User: The target is an H-NS histone family protein from unclassified Burkholderia.

Target sequence: MSSKPTGYLALIAQREALDAQINAAREAERSAAIGQIKALMKDFDLSVQDLQEKGHKRDSRRVPTVPKYRDPATGKTWSGRGRQPAWLGNDPAAFLIQPDLLAI

Starting binder: SPKQEAKREVEELGGLVIDAMLDRADDAEDAAANGEISPATARRTATRIRTAATELAIFIREVARRFDMIEDLDNHQ

Predicted complex (target, then binder):
Amino acid sequence: MSSKPTGYLALIAQREALDAQINAAREAERSAAIGQIKALMKDFDLSVQDLQEKGHKRDSRRVPTVPKYRDPATGKTWSGRGRQPAWLGNDPAAFLIQPDLLAI
Amino acid sequence: SPKQEAKREVEELGGLVIDAMLDRADDAEDAAANGEISPATARRTATRIRTAATELAIFIREVARRFDMIEDLDNHQ
């Protein structure tokens, strides 16, 4: 009792040790979360460029892609978005899905 | 604070990745509509990606809650 730190100093040392443990657990939690996010990026072949382009364009409300053109010989369709398929040729109007016929 | 900074970092990166994953799912459906892959392949690919994005969103929400609980303990002292 007489020569060793007791009471107040021992309590401060315990608090500092607990603070260090809490900080380590927090860093482990952050590192694990980031690692899991990076693992998903690898699984889906996402790059940093994909994230930058995505942050510019994605609205919280994206409408499902609906076909606009159909090749009657094969049944293949095209939404009108993206690269035009080769089967559409020079006259896309010939392949246009009529909205009234589709709605019936 | 460093605790809120870590929470923000996880939420921001996770949100960007989720949004990029949802774009990849949309790309698969566009590819089917363009005749590049079958509709069945597009549906399977898009479903797999959207399921993984949902799981990531749930995971990030849980991690953010854990950071909030640690923050409360720190402030309570």

Expert: Every structure and effect on binding here comes from computation, not experiment.

User: Would ordering L13->V give me a better binder than I have now?

Expert: No, it is predicted to be a worse binder. Binder L13, on helix 1, rests against target I37, and with valine there is no reliable bound structure. Valine is shorter and branches next to the backbone, so it may reach less far and suit the helix less well. The start remains the best design so far.

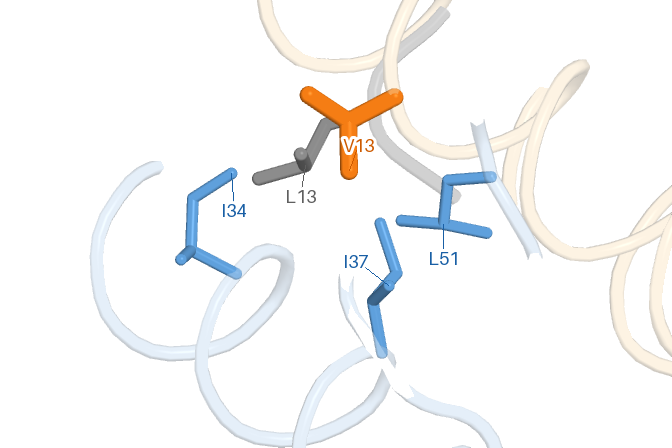
L13->V near target I34, I37 and L51, with the old side chain gray, the new one orange and target residues blue. In every panel, a dashed line is a polar contact in that particular model; the text follows the consensus of the predictions, so the two can differ.

User: Would you expect K3->F to destabilise the binder–target complex?

Expert: No, the complex is likely much more stable. Binder K3, early in helix 1, holds a positive charge against target R26. Phenylalanine touches both R26 and target I22, plausibly trading repulsion for nonpolar packing. The binder shifts, bringing its P2 against R26 while its D74 loses a salt bridge to that residue. F3 is carried forward.

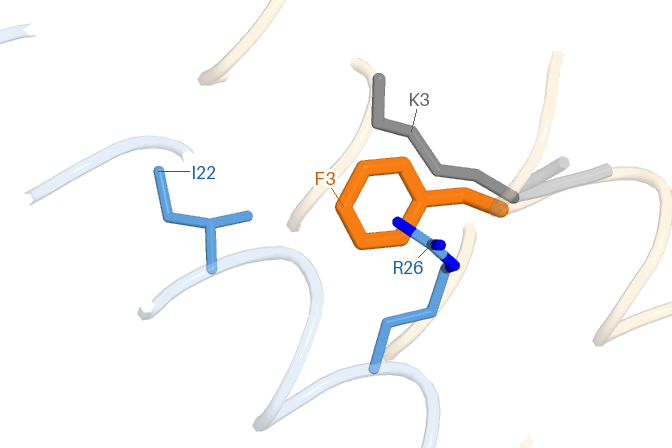
K3->F beside target I22 and R26.

User: Does V10->Y with T54->V disrupt the binder's association with the target?

Expert: Yes, predicted association is severely disrupted. Binder V10 sits against target A33, and binder T54, on helix 2, against target R70 and I97. The variant cannot be placed with confidence. Tyrosine may be too bulky for the space by A33, but either replacement could be responsible. Both are dropped.

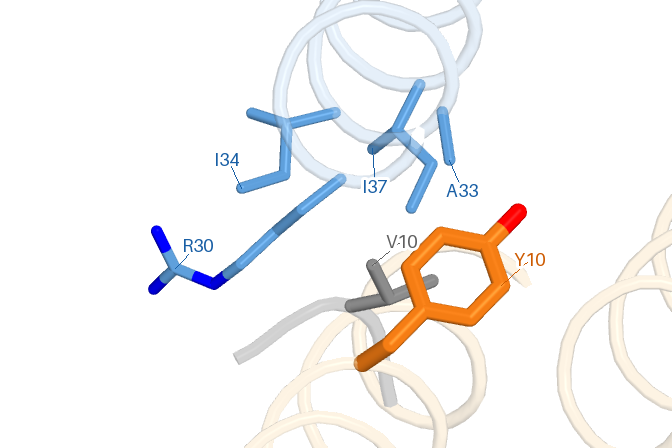
V10->Y among target R30, A33, I34 and I37.

User: Would E12->A with R24->Q give me a better binder?

Expert: No, an equivalent one is predicted. On helix 1, binder E12 only grazes target P64, and alanine has no lasting contact. Binder R24 hydrogen-bonds to the backbone of target F44 and D45, lies against L46 and forms a salt bridge with D50. In a shifted pose, glutamine keeps just the F44 bond and L46 packing, suggesting the salt bridge is dispensable. Neither replacement is kept.

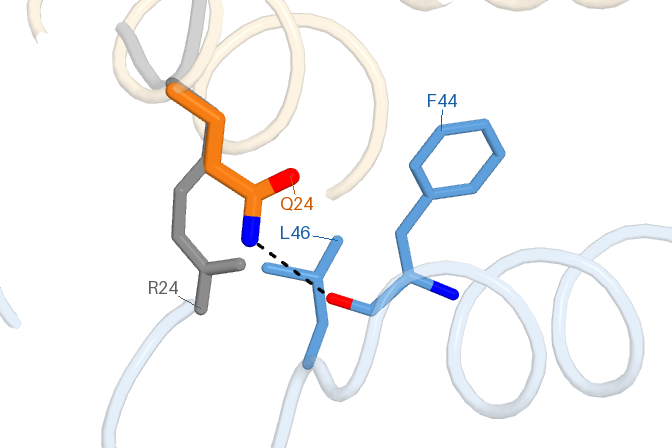
R24->Q beside target F44 and L46.

User: Would you expect D19->L to destabilise the complex?

Expert: No, stability likely stays the same. Binder D19, on helix 1, merely brushes target R58 and T65, and leucine brushes target R62 instead. Such glancing contact probably makes the chemistry here unimportant. D19 stays.

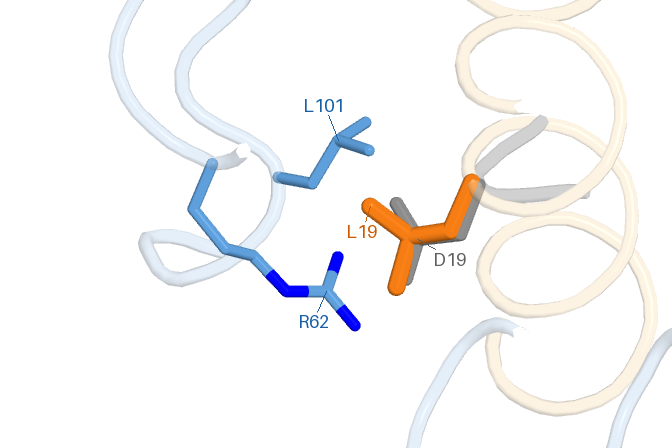
D19->L near target R62 and L101.

User: Does R50->E disrupt association?

Expert: No, modelled association is unaffected. Binder R50, on helix 2, hardly reaches target G75, whereas glutamate forms a salt bridge with target R62. The pose shifts, binder D26 meets target R62 and R81, and binder D30 hydrogen-bonds to target S79. The contacts do not explain why these additions bring no gain. R50 stays.

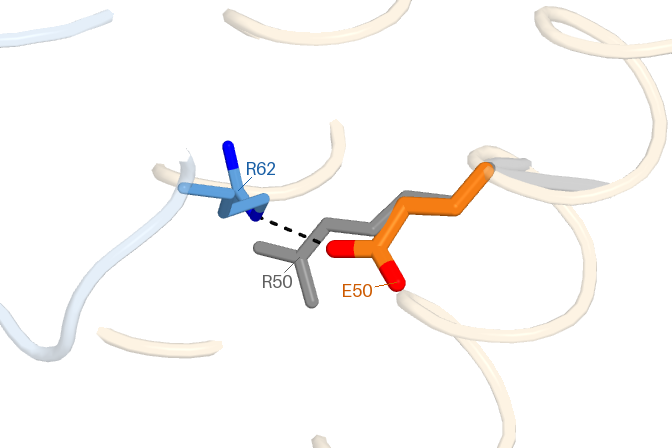
R50->E beside target R62.

User: Would ordering E9->K get me a better binder?

Expert: No, a far worse one is predicted. Binder E9, on helix 1, lies against target R30 in a salt bridge. Lysine reverses the charge, probably turning attraction into repulsion, though there is no dependable structure of the variant to show it. E9 stays.

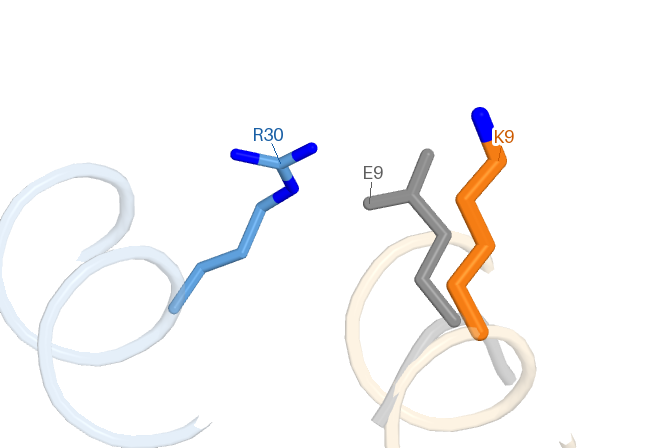
E9->K beside target R30, with the variant overlaid on the earlier pose.

User: Would L22->Q with F67->R destabilise the complex?

Expert: Yes, it is likely destabilised a great deal. Binder L22, on helix 1, only skims target R58, while binder F67, on helix 2, lies across target E29 and R30. The variant has no convincing bound arrangement. Swapping a ring for a positive charge beside R30 seems the likelier cause, but this trial does not separate the replacements. Both are discarded.

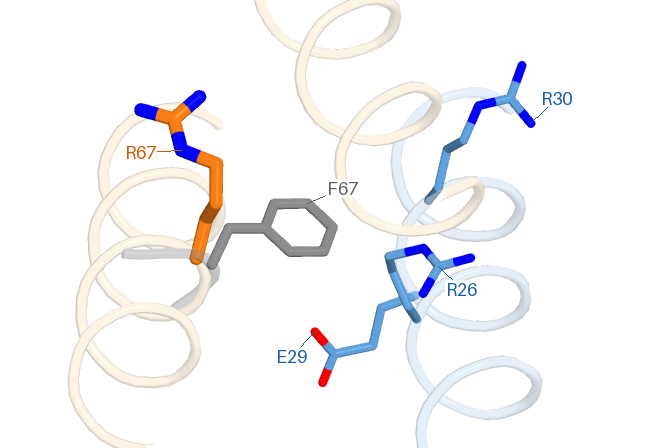
F67->R near target R26, E29 and R30.

User: Does E29->F in the binder disrupt association?

Expert: No, association is predicted to be unchanged. Neither side chain at this helix 1 position holds a contact with the target, so the ring apparently has nothing to pack against. The binder does shift, and its D27 meets target G82. The replacement is not kept.

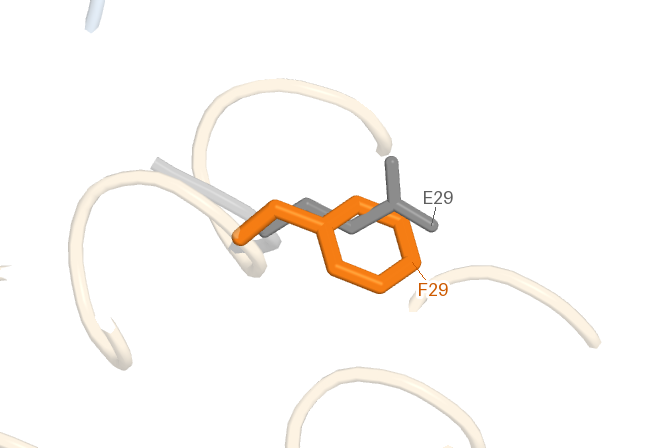
E29->F, with no target residue close enough to draw.

User: Would L16->V make a better binder?

Expert: No, the prediction is a worse binder. Both leucine and valine touch target L51 from helix 1, so the contacts alone do not explain the loss. Valine's weaker preference for helices may contribute. L16 stays.

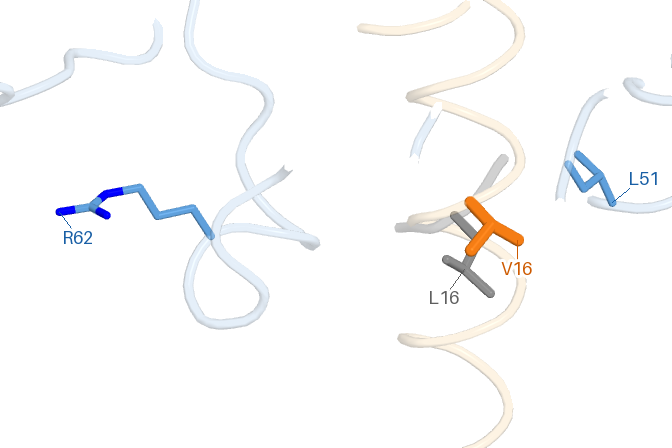
L16->V near target L51 and R62.

User: Would you expect I70->L to destabilise the complex?

Expert: No, the complex is likely stabilised. Binder I70, on helix 2, has no consistent contact in the best design so far, while leucine settles against target A25 and R26. Moving the branch further from the backbone may let a side chain of equal size fit this surface. As the pose shifts, binder N34 meets target W78 and binder Q77 hydrogen-bonds to target D19. L70 is carried forward with F3.

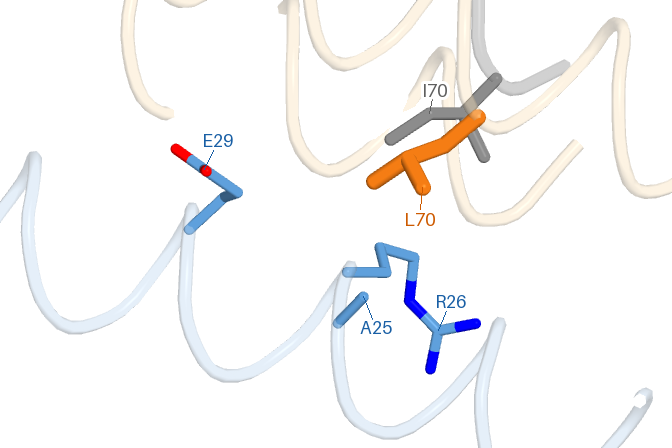
I70->L near target A25, R26 and E29.

User: Does D26->S disrupt association?

Expert: No, computed association is unaffected. Binder D26, on helix 1, has no persistent partner, and serine touches target R81. Binder D23 gains a salt bridge with R81 and contact with target G82, and binder D27 bonds to the backbone of target R83, while binder N34 leaves target W78. These rearrangements seem to count for little. D26 stays.

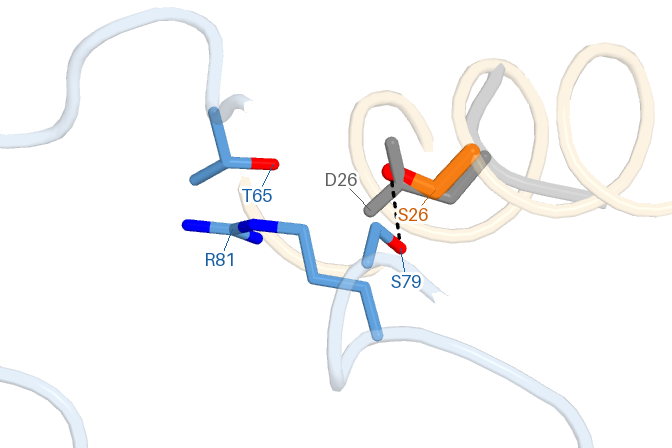
D26->S near target T65, S79 and R81.

User: Would ordering I49->Y with D74->H give me a better binder?

Expert: Yes, a better binder is predicted. Both sit on helix 2. Tyrosine keeps isoleucine's packing against target F44 and adds a hydrogen bond to its backbone. Histidine keeps aspartate's contact with target I22 while removing a negative charge near target D19. Binder M21 also reaches target L46, and binder R48 bonds to the backbone of target D43, while binder N34 loses its packing and Q77 its hydrogen bond. The added bonding or the relieved repulsion could each help, so neither replacement gets sole credit. Both are carried forward.

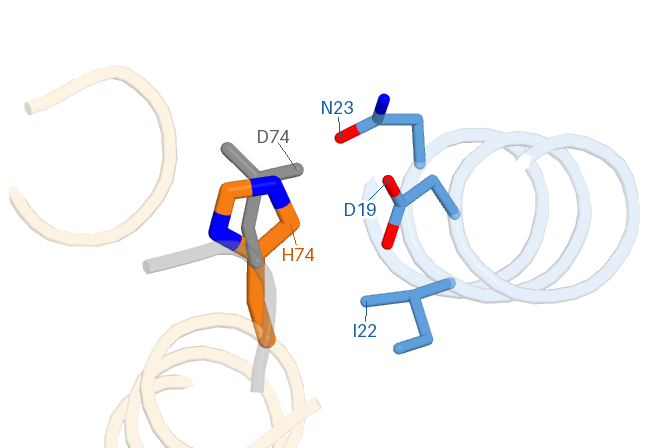
D74->H near target D19, I22 and N23.

User: Would you expect A6->Q to destabilise the complex?

Expert: No, it is likely about as stable as with the best design so far. Binder A6, on helix 1, touches target R30. Glutamine keeps that contact, lies along target R26 and hydrogen-bonds to R26 and E27. Binder I60 and R66 gain packing against target I37 and E29 respectively, while binder E9 loses target I34. The new bonds may only repay the cost of taking a flexible, polar side chain out of water. A6 stays.

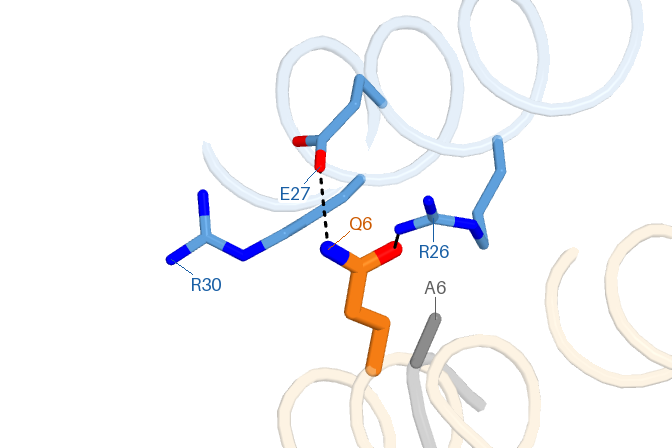
A6->Q beside target R26, E27 and R30.

User: Does L16->A with A33->D disrupt association?

Expert: No, predicted association holds steady. On helix 1, alanine at 16 still touches target L51, and aspartate at 33 reaches target T65 where alanine has no regular contact. Binder A6 also meets target R26. Since alanine is smaller than valine but favours helices, shape or helix preference may matter more than size at 16, though the second replacement could be masking a loss. Neither is kept.

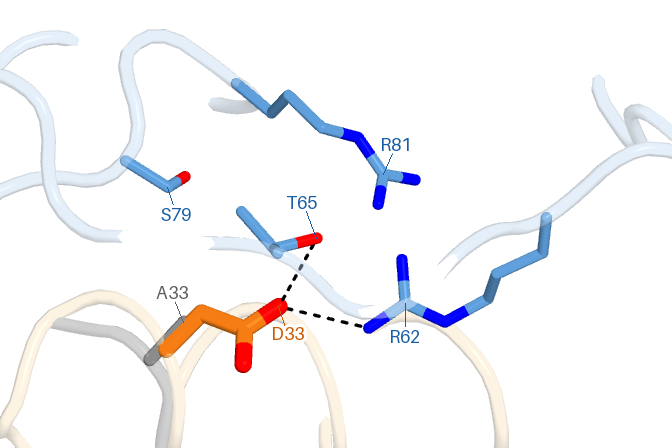
A33->D near target R62, T65, S79 and R81.

User: Would D19->P with Q77->V give me a better binder?

Expert: No, it is expected to be equivalent. Neither aspartate nor proline at binder position 19 keeps hold of the target, and proline's usual strain on a helix does not show in the outcome. Binder Q77, in the terminal loop, touches target L18. Valine there also reaches target R15 and I22, and its backbone hydrogen-bonds to R15. Packing is reshuffled elsewhere: for example, binder L56 takes over target I37 from binder V17, and binder A20 loses target L46. Gains and losses may cancel. Both replacements are dropped.

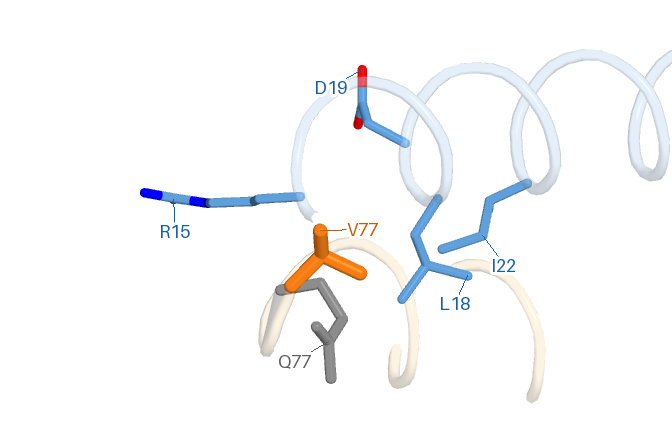
Q77->V near target R15, L18, D19 and I22.

User: Would L16->F with D30->N destabilise the complex?

Expert: No, its stability is likely unchanged. Phenylalanine lies against target L51 as leucine does, and binder position 30, further along helix 1, has no firm contact with either side chain. The pose shifts, and binder Q77 regains its hydrogen bond to target D19. There seems to be room for a ring at 16, with no evident reward for it. Neither replacement is carried forward.

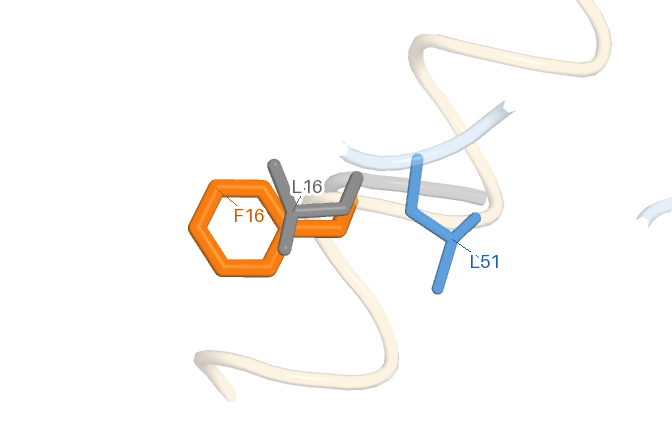
L16->F beside target L51.

User: Does L13->R disrupt association?

Expert: No, modelled association is about the same. Binder L13 rests on target I37, whereas arginine, in a shifted pose, lies against target I34 with its charge near target K38. Its long, helix-friendly side chain may supply enough packing to offset that repulsion, which would fit the poorer result for the shorter valine. L13 stays.

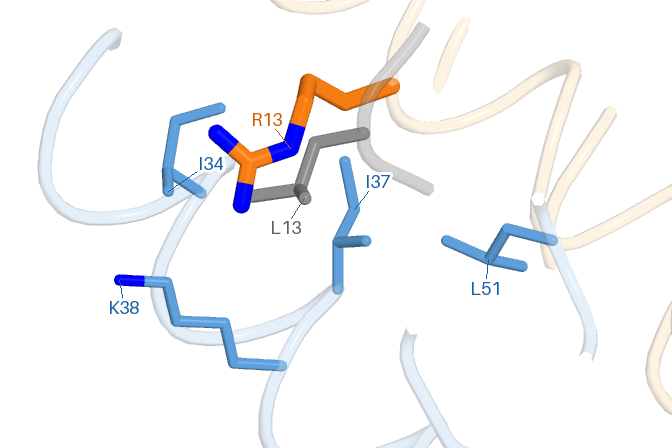
L13->R among target I34, I37, K38 and L51.

User: Would ordering F59->I give me a better binder than I have now?

Expert: No, the prediction is an equivalent binder. Binder F59, on helix 2, covers target A33 and Q36. Isoleucine keeps only Q36, while binder L22 picks up target R58. A smaller nonpolar side chain appears to be enough here. F59 stays.

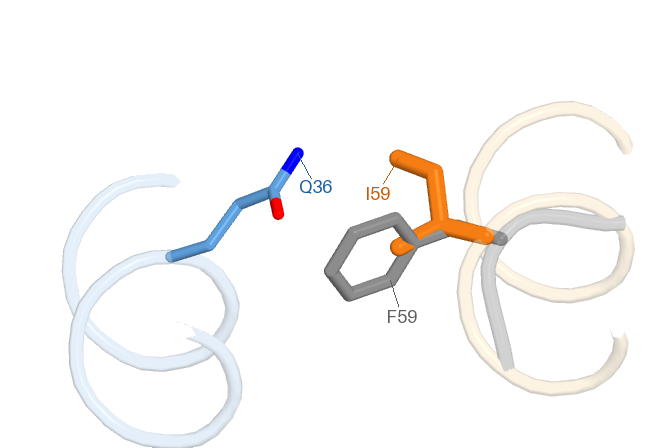
F59->I beside target Q36.

User: Which design is best overall, and what does this target want from a binder?

Expert: The best design carries K3->F, I49->Y, I70->L and D74->H. It is predicted to bind far better than the start, and its interface is modelled with confidence.

Final binder: SPFQEAKREVEELGGLVIDAMLDRADDAEDAAANGEISPATARRTATRYRTAATELAIFIREVARRFDMLEDLHNHQ

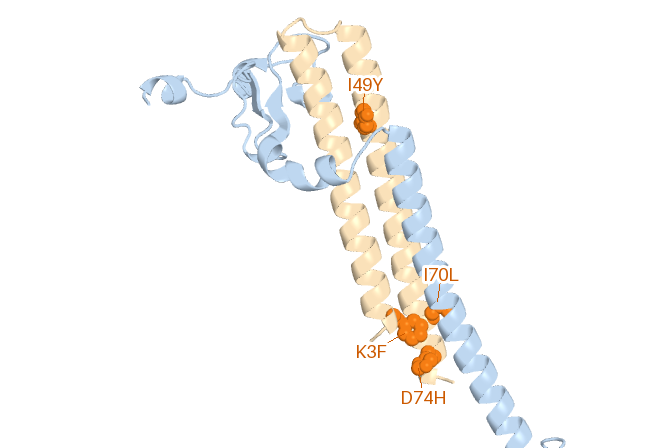
The whole final complex, with the target pale blue, the binder pale orange and the side chains that differ from the start as orange spheres.

The predictions favour two helices laying a mostly nonpolar face along the target from I22 to L51. Around target I22, A25 and R26, they prefer phenylalanine to lysine at binder position 3 and leucine to isoleucine at 70. Beside target R30, they favour a negative charge at 9 and probably the ring at 67. Binder V10, L13, L16 and V17 cover the nonpolar stretch formed by target A33, I37, M41 and L51. Tyrosine at 49, bonding to the backbone of target F44, and histidine at 74, against target I22, are favoured as a pair.

The predictions argue against lysine at 3 or 9, where it faces target arginines, and against valine at 13 or 16, although both of those positions accept some other side chains. Tyrosine at 10 and arginine at 67 are suspect too, though each appears only alongside another replacement. Extra polar contacts on the fringe, such as those to target R62 and R81, bring no predicted gain.